# A Nanobody Against a Ribosomal Protein L23/L25 N-Terminal Domain-Containing Protein

The target is a ribosomal protein L23/L25 N-terminal domain-containing protein from Dikarya.

Target sequence: MKKIEENNTLVFIVDIKANKRQIKDAVKKLYDVDAVKVNTLIRPDGRKKAFVRLTPDVDALDIAATKLNIV

Starting nanobody, numbered sequentially along the chain: QVQLVETGGGLVQAGGSLRLSCAASGNTSSITQMGWYRQAPGKQRELVAAISSDGEIYYADSVQGRFTISRDNAKNAVYLQMNSLTPEDTAVYFCNALARIPGIPFMEIEYWGQGTQVTVSS

Folding the sequences together gives this model.
């Protein structure tokens, strides 16, 4: 939530086996946005959290609101 | 979209009990997991308990045996029964939900409630 506003970043929960390239490709294919960087971490419950930073020409808050319906 | 609303927080003496409730609204059919996180002052938010749509349950080691998570599918609600509370359980408790993204089977969106304060006095 804070990262969306400050770092132009979308946050997803992903399959443990998903790699950063797969995550970038999925975001591009479905939402037509480019990721500059993907960081991941593993939560204690075994799920993987992905932080997808978008290119500056795209606003993560706008994508969240219009394409993901999470605002 | 999914909106989450927590209730049930408050002040309780050590050794006491509280029951937190979280109601989900909106596109609730997409939810695959609900759970509870907590954040104590000066500490990072930590996962406390989670329950998946297929019934799998997780508890953090620090709450195992004292807390019980349950789900009411008809009401799209999740509950956290907290027993044998200690001052170290004092935190803001956040409801959390994971929801499917159409067309991306390996990714989910995370939704958060606004949090409810739990304070355990000694």
């Amino acid at each position: 939530m804070k990262k969306i506003e400050e770092n132009n970043t979308l946050v997803f929960i992903v399959d443990i086996k998903a790699n950063k390239r797969q995550i970038k490709d999925a975001v591009k294919k479905l939402y037509d946005v480019d990721a500059v960087k993907v960081n991941t971490l593993i939560r204690p419950d075994g799920r993987k959290k992905a932080f997808v930073r978008l290119t500056p020409d795209v606003d993560a808050l706008d994508i969240a609101a219009t394409k993901l319906n999470i605002v | 979209q999914v909106q989450l609303v927590e209730t049930g927080g408050g002040l309780v003496q050590a050794g006491g009990s509280l029951r937190l409730s979280c109601a989900a609204s909106g596109n609730t059919s997409s939810i695959t997991q609900m759970g509870w996180y907590r954040q104590a002052p000066g500490k990072q938010r930590e996962l406390v308990a989670a329950i998946s749509s297929d019934g799998e349950i997780y508890y953090a080691d620090s709450v195992q045996g004292r807390f019980t998570i349950s789900r009411d599918n008809a009401k799209n609600a999740v509950y956290l029964q907290m027993n044998s509370l200690t001052p170290e359980d004092t935190a803001v408790y956040f409801c959390n939900a994971l929801a499917r993204i159409p067309g991306i089977p390996f990714m989910e969106i995370e939704y958060w409630g606004q949090g409810t304060q739990v304070t355990v006095s000694s």

Structures and outcomes alike are computed: every verdict below rests on predicted interfaces, not on measured affinities.

## 1. G103L and E110Q

Applied to the parent, G103L together with E110Q is predicted to disfavor binding. Both positions lie in CDR3. In the parent, Gly103 makes no steady contact, while Glu110 rests against target Ile13 and forms salt bridges with target Arg43 and Lys49. The variant's interface is not modelled confidently, so its new contacts cannot be read. Glutamine is close to glutamate in size but carries no charge, so losing the attraction to two basic residues is a plausible cost. Leu103 may also contribute, since the pair is not separated. The parent stays.

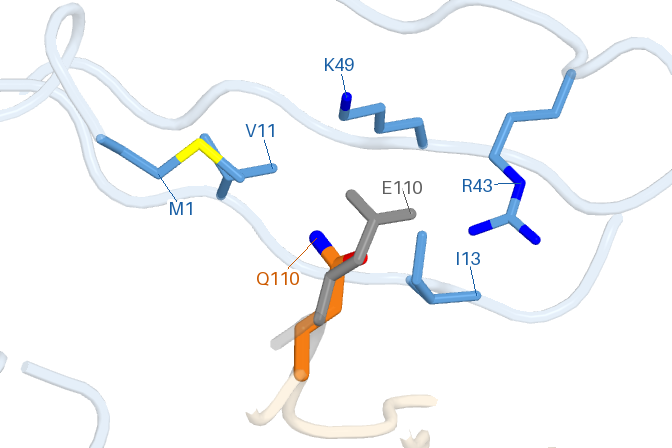
E110Q in close-up, with the old side chain in gray, the new one in orange and target Met1, Val11, Ile13, Arg43 and Lys49 in blue. Here and below, any dashes link polar atoms that lie close in one sampled model; some don't hold up in repeat predictions, and the text doesn't count them.

## 2. I101V

The variant bearing I101V is predicted to engage the target about as tightly as the parent does. Ile101, in CDR3, packs against target Phe12, on a strand. Val101 instead only grazes Leu30 and Tyr31 on a neighboring helix of the target. The substitution trims the side chain slightly but keeps it hydrophobic, which may be why so little changes overall. The parent is retained, with isoleucine at 101.

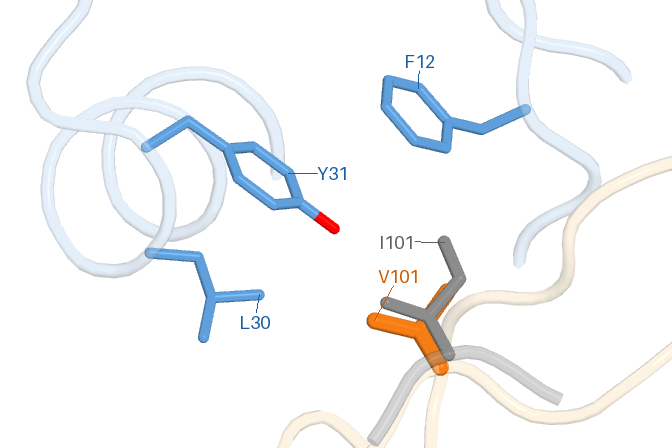
I101V in close-up, with target Phe12, Leu30 and Tyr31.

## 3. E110Y and Y111A

Versus the parent, the variant with E110Y and Y111A is probably a far weaker binder. These neighbors close the CDR3 contact surface. Glu110 pairs with target Arg43 and Lys49 and touches Ile13; Tyr111 packs against target Ile70, in a loop. The model gives no trustworthy placement for either replacement. Tyrosine cannot supply the acid's negative charge, and alanine offers much less surface than tyrosine, so both changes could plausibly hurt. Their shares cannot be told apart, and the parent remains in place.

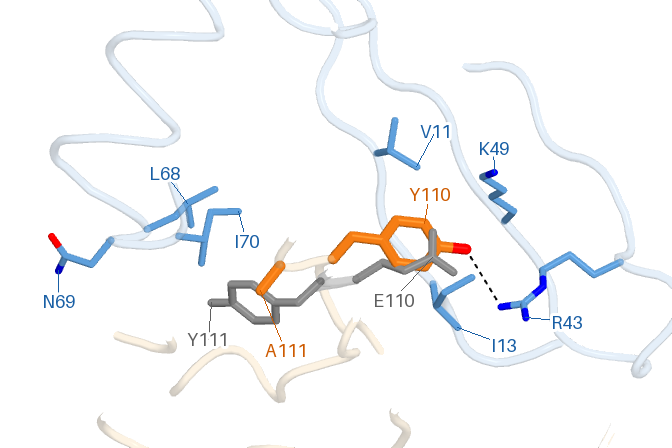
E110Y and Y111A in close-up, with target Val11, Ile13, Arg43, Lys49, Leu68, Asn69 and Ile70.

## 4. I101V and I109V

With I101V and I109V installed, the binder is expected to prove roughly equivalent to the parent. Val101 again trades its packing on target Phe12 for light touches on Leu30 and Tyr31. At the other CDR3 position, Ile109 covers target Phe12, Leu68 and Ile70, whereas Val109 keeps only Phe12. Both replacements remain hydrophobic, and the modest trimming appears tolerable even though the contact surface shrinks. Neither substitution is carried forward.

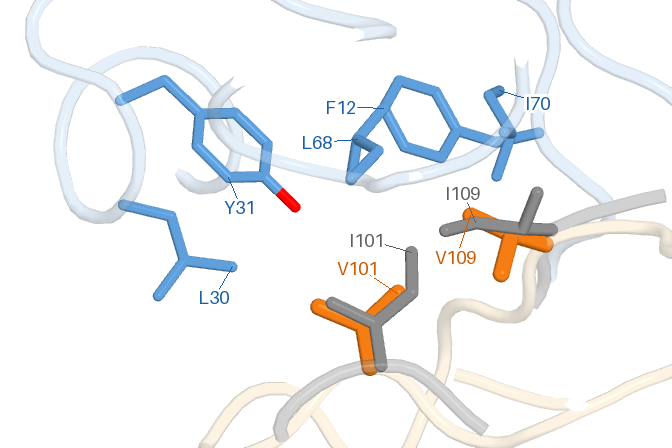
I109V and I101V in close-up, with target Phe12, Leu30, Tyr31, Leu68 and Ile70.

## 5. F106L

Logged: F106L. Predicted affinity for the target: worsened. Phe106 sits in the middle of CDR3, where its backbone hydrogen-bonds with the backbone of target Asp15 and its ring packs on helical Ala18, Gln22 and Ala26. With leucine, the predicted interface is too uncertain to show which of these contacts survive. Leucine is still hydrophobic, so greasiness alone does not seem to satisfy this position; the contacts offer no fuller explanation. The parent keeps Phe106.

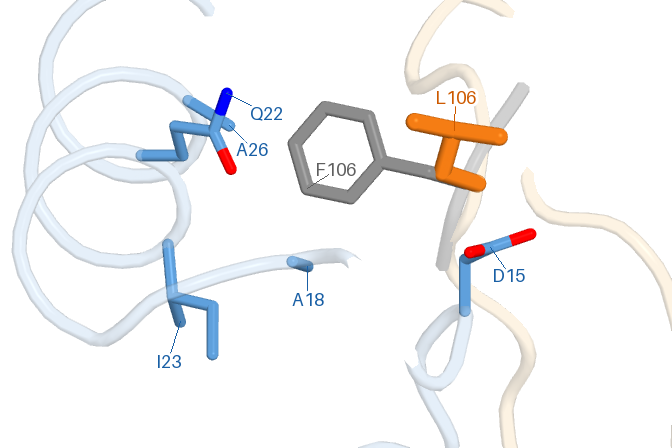
F106L in close-up, with target Asp15, Ala18, Gln22, Ile23 and Ala26.

## 6. Y58W

Given Y58W, the model would expect binding that is essentially unaltered. Tyr58 belongs to CDR2 and lies against target Pro44 and Asp45, in a loop at the edge of the interface. Trp58 packs on the same two residues. One large aromatic side chain replaces another, which fits the unchanged contacts and the level outcome. The extra size of tryptophan brings no visible gain, and the parent goes on with tyrosine.

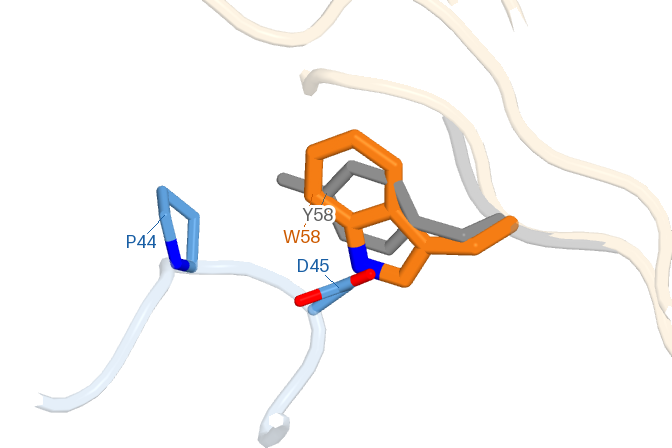
Y58W in close-up, with target Pro44 and Asp45.

## 7. L98F

Applied to the parent, L98F is predicted to disfavor binding. Leu98, near the start of CDR3, packs on target Ile13 and Arg47, both on strands. Phe98 reaches the same two residues, so its own contacts do not reveal a loss. Elsewhere, binder Tyr58 gives up its packing on target Asp45. Phenylalanine is bulkier than leucine, and the added size may disturb the surrounding fit, though this is only an inference. Leu98 stays in the parent.

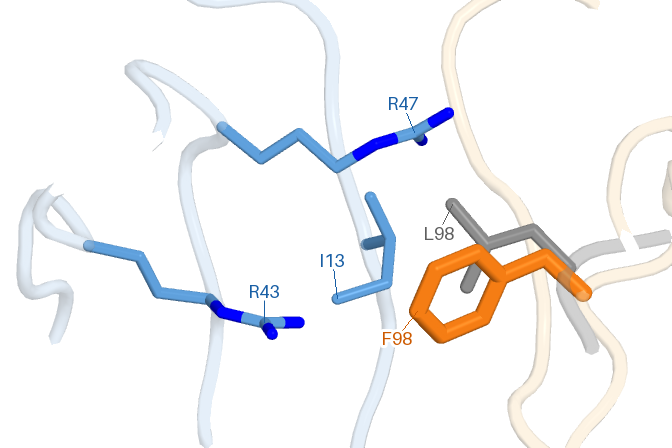
L98F in close-up, with target Ile13, Arg43 and Arg47.

## 8. E56R and I104S

The variant bearing E56R and I104S is predicted to engage the target more tightly than the parent does. Glu56, in CDR2, has no steady contact; Arg56 comes near target Arg47, a pairing of like charges that would not be expected to help. In CDR3, Ile104 packs on target Ala26 and Leu30, while the smaller, polar Ser104 just brushes Leu30. Binder Met107 gains packing on Ala26. These contacts do not clearly explain the improvement, and the two substitutions are not tested separately. Both are carried forward, and this variant becomes the parent.

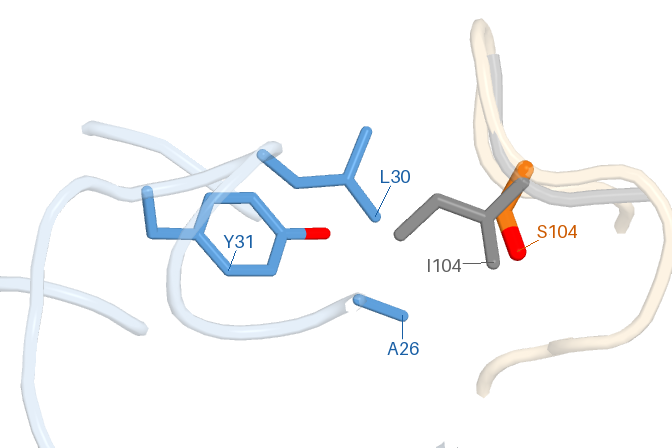
I104S in close-up, with target Ala26, Leu30 and Tyr31.

## 9. P105S and M107L

Versus the new parent, the variant with P105S and M107L is probably an equally good binder. Both positions are in CDR3. Residue 105 has no steady contact as proline or as serine. Met107 packs on target Phe12, Val14 and Ala26; Leu107 keeps Phe12 and Ala26 but loses Val14. Around them, binder Gln33 gains a hydrogen bond to target Asp45, Glu108 packs on Ile13, and Arg56 moves out of range of Arg47. Leucine, like methionine, is a sizable hydrophobic residue, which may be why the exchange is tolerated. The parent is unchanged.

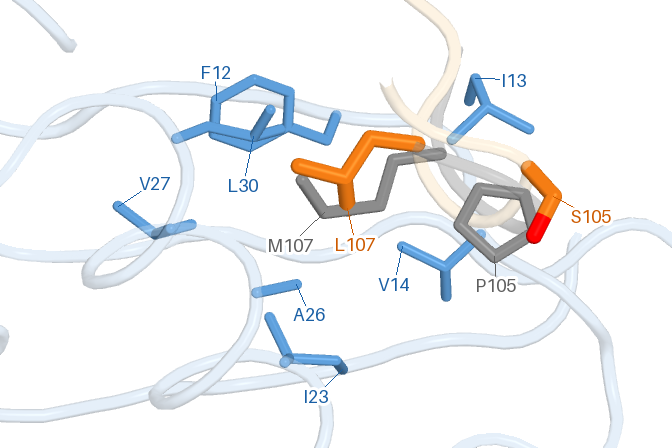
M107L and P105S in close-up, with target Phe12, Ile13, Val14, Ile23, Ala26, Val27 and Leu30.

## 10. F106Y

With F106Y installed, the binder is expected to prove inferior to the parent. Phe106 now packs on target Ala18, Gln22, Ile23 and Ala26. Tyr106 preserves the backbone hydrogen bonding with Asp15, but its side chain touches only Asp15 and Ala26. Gln33 gains a hydrogen bond to target Asp45 and Ser104 packs on Leu30, while Met107 loses Ala26. Tyrosine adds a polar hydroxyl to the ring, which may suit this largely nonpolar patch poorly. Phe106 is kept.

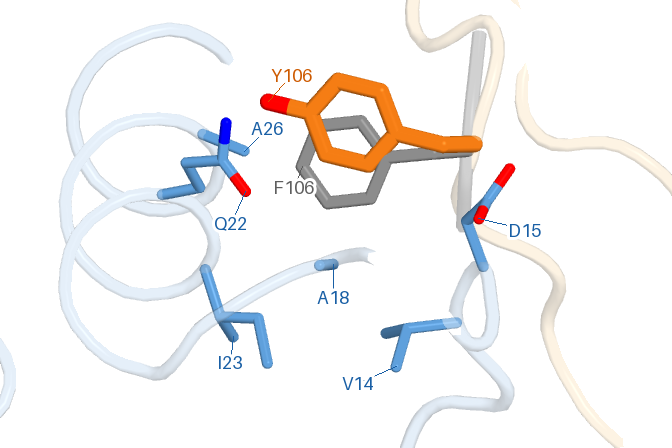
F106Y in close-up, with target Val14, Asp15, Ala18, Gln22, Ile23 and Ala26.

## 11. L98I

Logged: L98I. Predicted affinity for the target: improved. Leu98 packs on target Ile13 and Arg47; Ile98 holds Ile13 but no longer packs on Arg47. Other contacts shift too: Gln33 gains a hydrogen bond to target Asp45, Met107 reaches Val27, and Arg56 is no longer close to Arg47. Isoleucine and leucine are equal in size and similarly hydrophobic, so the difference probably lies in side-chain shape, although the contacts do not prove it. L98I is carried forward alongside E56R and I104S, giving a new parent.

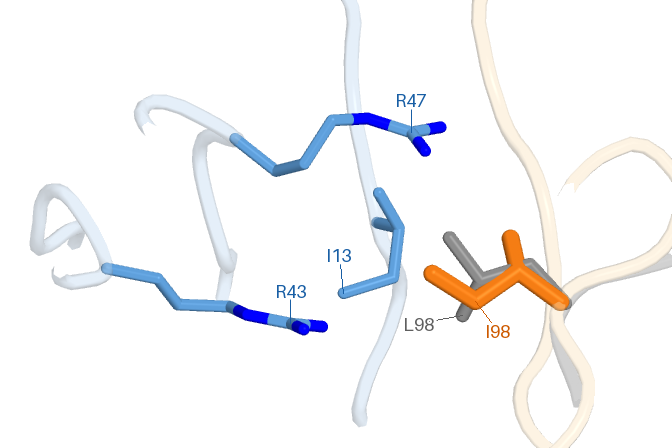
L98I in close-up, with target Ile13, Arg43 and Arg47.

## 12. F106I

Given F106I, the model would expect binding that is improved. The backbone hydrogen bonding with target Asp15 persists. Phe106 packs on Ala18, Gln22, Ile23 and Ala26, whereas Ile106 packs on Asp15, Gln22 and Ala26. Binder Ser104 also gains packing on Leu30. Isoleucine is smaller than phenylalanine and stays nonpolar, but size cannot be the whole story, because F106L was predicted to weaken an earlier parent. The contacts leave that contrast unexplained. F106I joins the substitutions already carried, and the parent is updated.

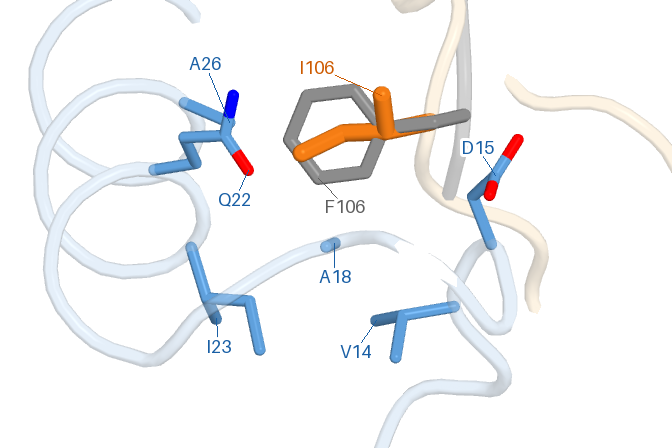
F106I in close-up, with target Val14, Asp15, Ala18, Gln22, Ile23 and Ala26.

## 13. E108V

Applied to the parent, E108V is predicted to disfavor binding strongly. Glu108 lies in CDR3 alongside a target strand. Its backbone hydrogen-bonds with that of target Ile13, its side chain packs on the same residue, and its acid forms a salt bridge with Arg47. The valine variant has no reliably modelled interface. Valine is uncharged and cannot form that salt bridge, a likely contributor to the large drop. The parent keeps Glu108.

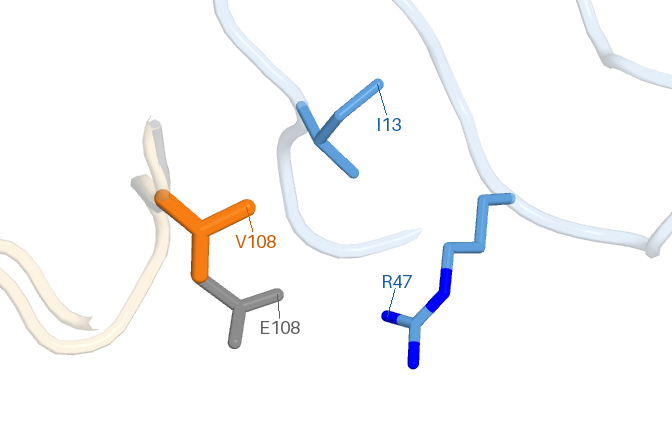
E108V in close-up, with target Ile13 and Arg47.

## 14. I101A and Y111Q

The variant bearing I101A and Y111Q is predicted to engage the target less tightly than the parent does. Ile101 packs on target Phe12 and Leu30; Ala101 only skims Tyr31 and Leu68. Tyr111 packs on Ile70, and Gln111 makes just a light touch there. Binder Pro102 gains a backbone hydrogen bond to Tyr31 and packing on Leu68, but Ser104 loses Leu30 and Ile106 loses Asp15 and Gln22. Reduced nonpolar surface at both substituted positions is a reasonable explanation, with no way to divide the blame. Neither change is kept.

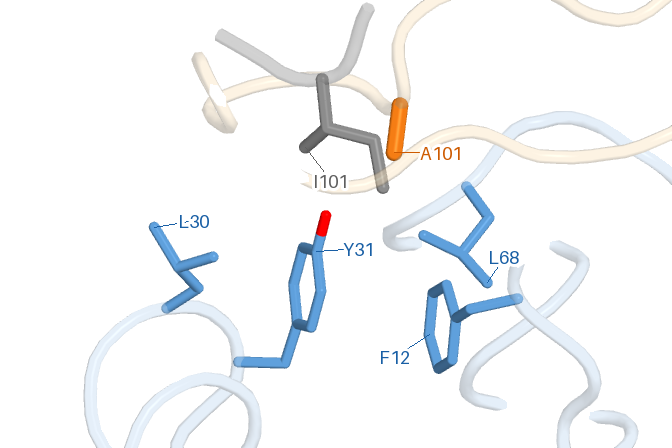
I101A in close-up, with target Phe12, Leu30, Tyr31 and Leu68.

## 15. Q33W and A50K

Versus the parent, the variant with Q33W and A50K is probably the weaker binder. Gln33, in CDR1, hydrogen-bonds to target Asp45 and Arg47; Trp33 merely grazes Arg47. In CDR2, Ala50 lightly touches Asp45, while Lys50 places a positive charge near Arg47. Thr32 loses its hydrogen bond to Arg47, and Tyr58 loses Pro44 and Asp45. In partial exchange, Tyr37 hydrogen-bonds to and packs on Asp45, and Ile106 packs on Ala18. The lost polar contacts may outweigh these gains, but the two substitutions remain entangled. The parent stands.

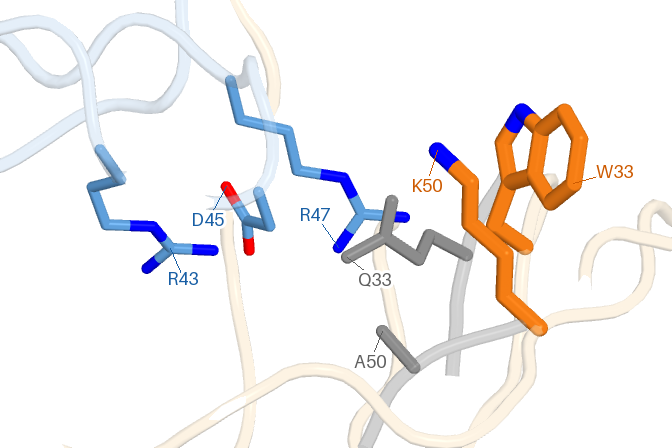
Q33W and A50K in close-up, with target Arg43, Asp45 and Arg47.

## 16. I98D and E108F

With I98D and E108F installed, the binder is expected to prove about equivalent to the parent. Ile98 packs on target Ile13 and Arg47; Asp98 packs on Ile13 and forms salt bridges with Arg43 and Arg47. Phe108 retains the backbone hydrogen bonding with Ile13 and packs on Ile13 and Val14, but gives up Glu108's salt bridge to Arg47. Gln33 packs on Arg47, Leu47 on Pro44 and Ile106 on Ala18, while Tyr37 loses its hydrogen bond to Arg43 and Met107 loses Val27. The acid at 98 may compensate for the one removed at 108. The parent is not replaced.

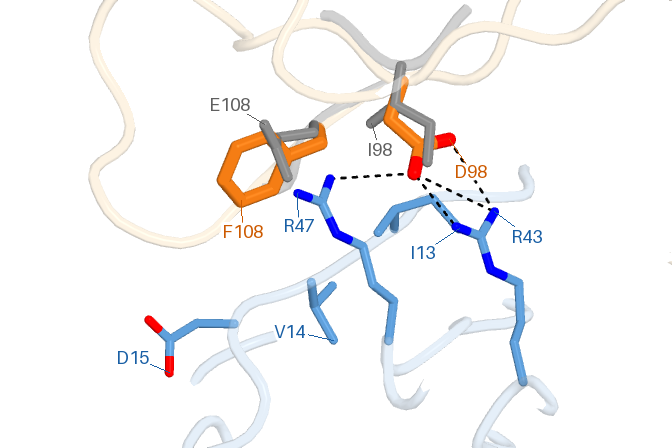
E108F and I98D in close-up, with target Ile13, Val14, Asp15, Arg43 and Arg47.

## The final design

The overall best design carries E56R, L98I, I104S and F106I, and is predicted to bind far better than the starting nanobody.

Final nanobody sequence: QVQLVETGGGLVQAGGSLRLSCAASGNTSSITQMGWYRQAPGKQRELVAAISSDGRIYYADSVQGRFTISRDNAKNAVYLQMNSLTPEDTAVYFCNAIARIPGSPIMEIEYWGQGTQVTVSS

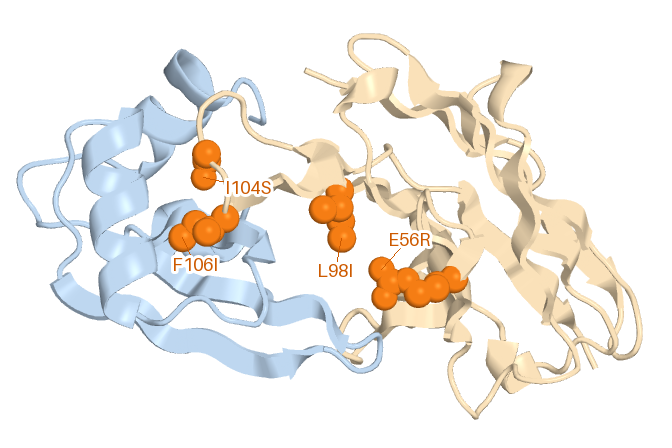
The whole final complex, with the target in pale blue, the binder in pale orange and the side chains that differ from the start as orange spheres.

## What this target wants from a binder

The predictions favor a CDR3 that combines nonpolar packing with well-placed negative charge. Glu108 and Glu110 face the target's basic strand residues, chiefly Arg43 and Arg47, and removing either acid without a substitute nearby is best avoided. The evidence at 110 comes only from paired substitutions, and the I98D, E108F pair suggests that the charge at 108 can be relocated.

Position 98 favors isoleucine over leucine, and leucine over phenylalanine. Position 106 favors isoleucine over phenylalanine, with tyrosine a poorer choice; leucine also did poorly there, though in an earlier parent. At 101, isoleucine and valine look interchangeable, while alanine is suspect, having been tried only beside Y111Q. Tyr111 appears worth keeping against Ile70, again on paired evidence. Positions 107 and 109 seem to accept modest changes among hydrophobic side chains.

At the edge of the interface, an aromatic residue at 58 suits Pro44 and Asp45, and Gln33 offers useful hydrogen bonds to Asp45 and Arg47. Bulk at 33 together with positive charge at 50 is predicted to hurt. Arg56 and Ser104 are favored as a pair, but which of them helps, and why, remains open.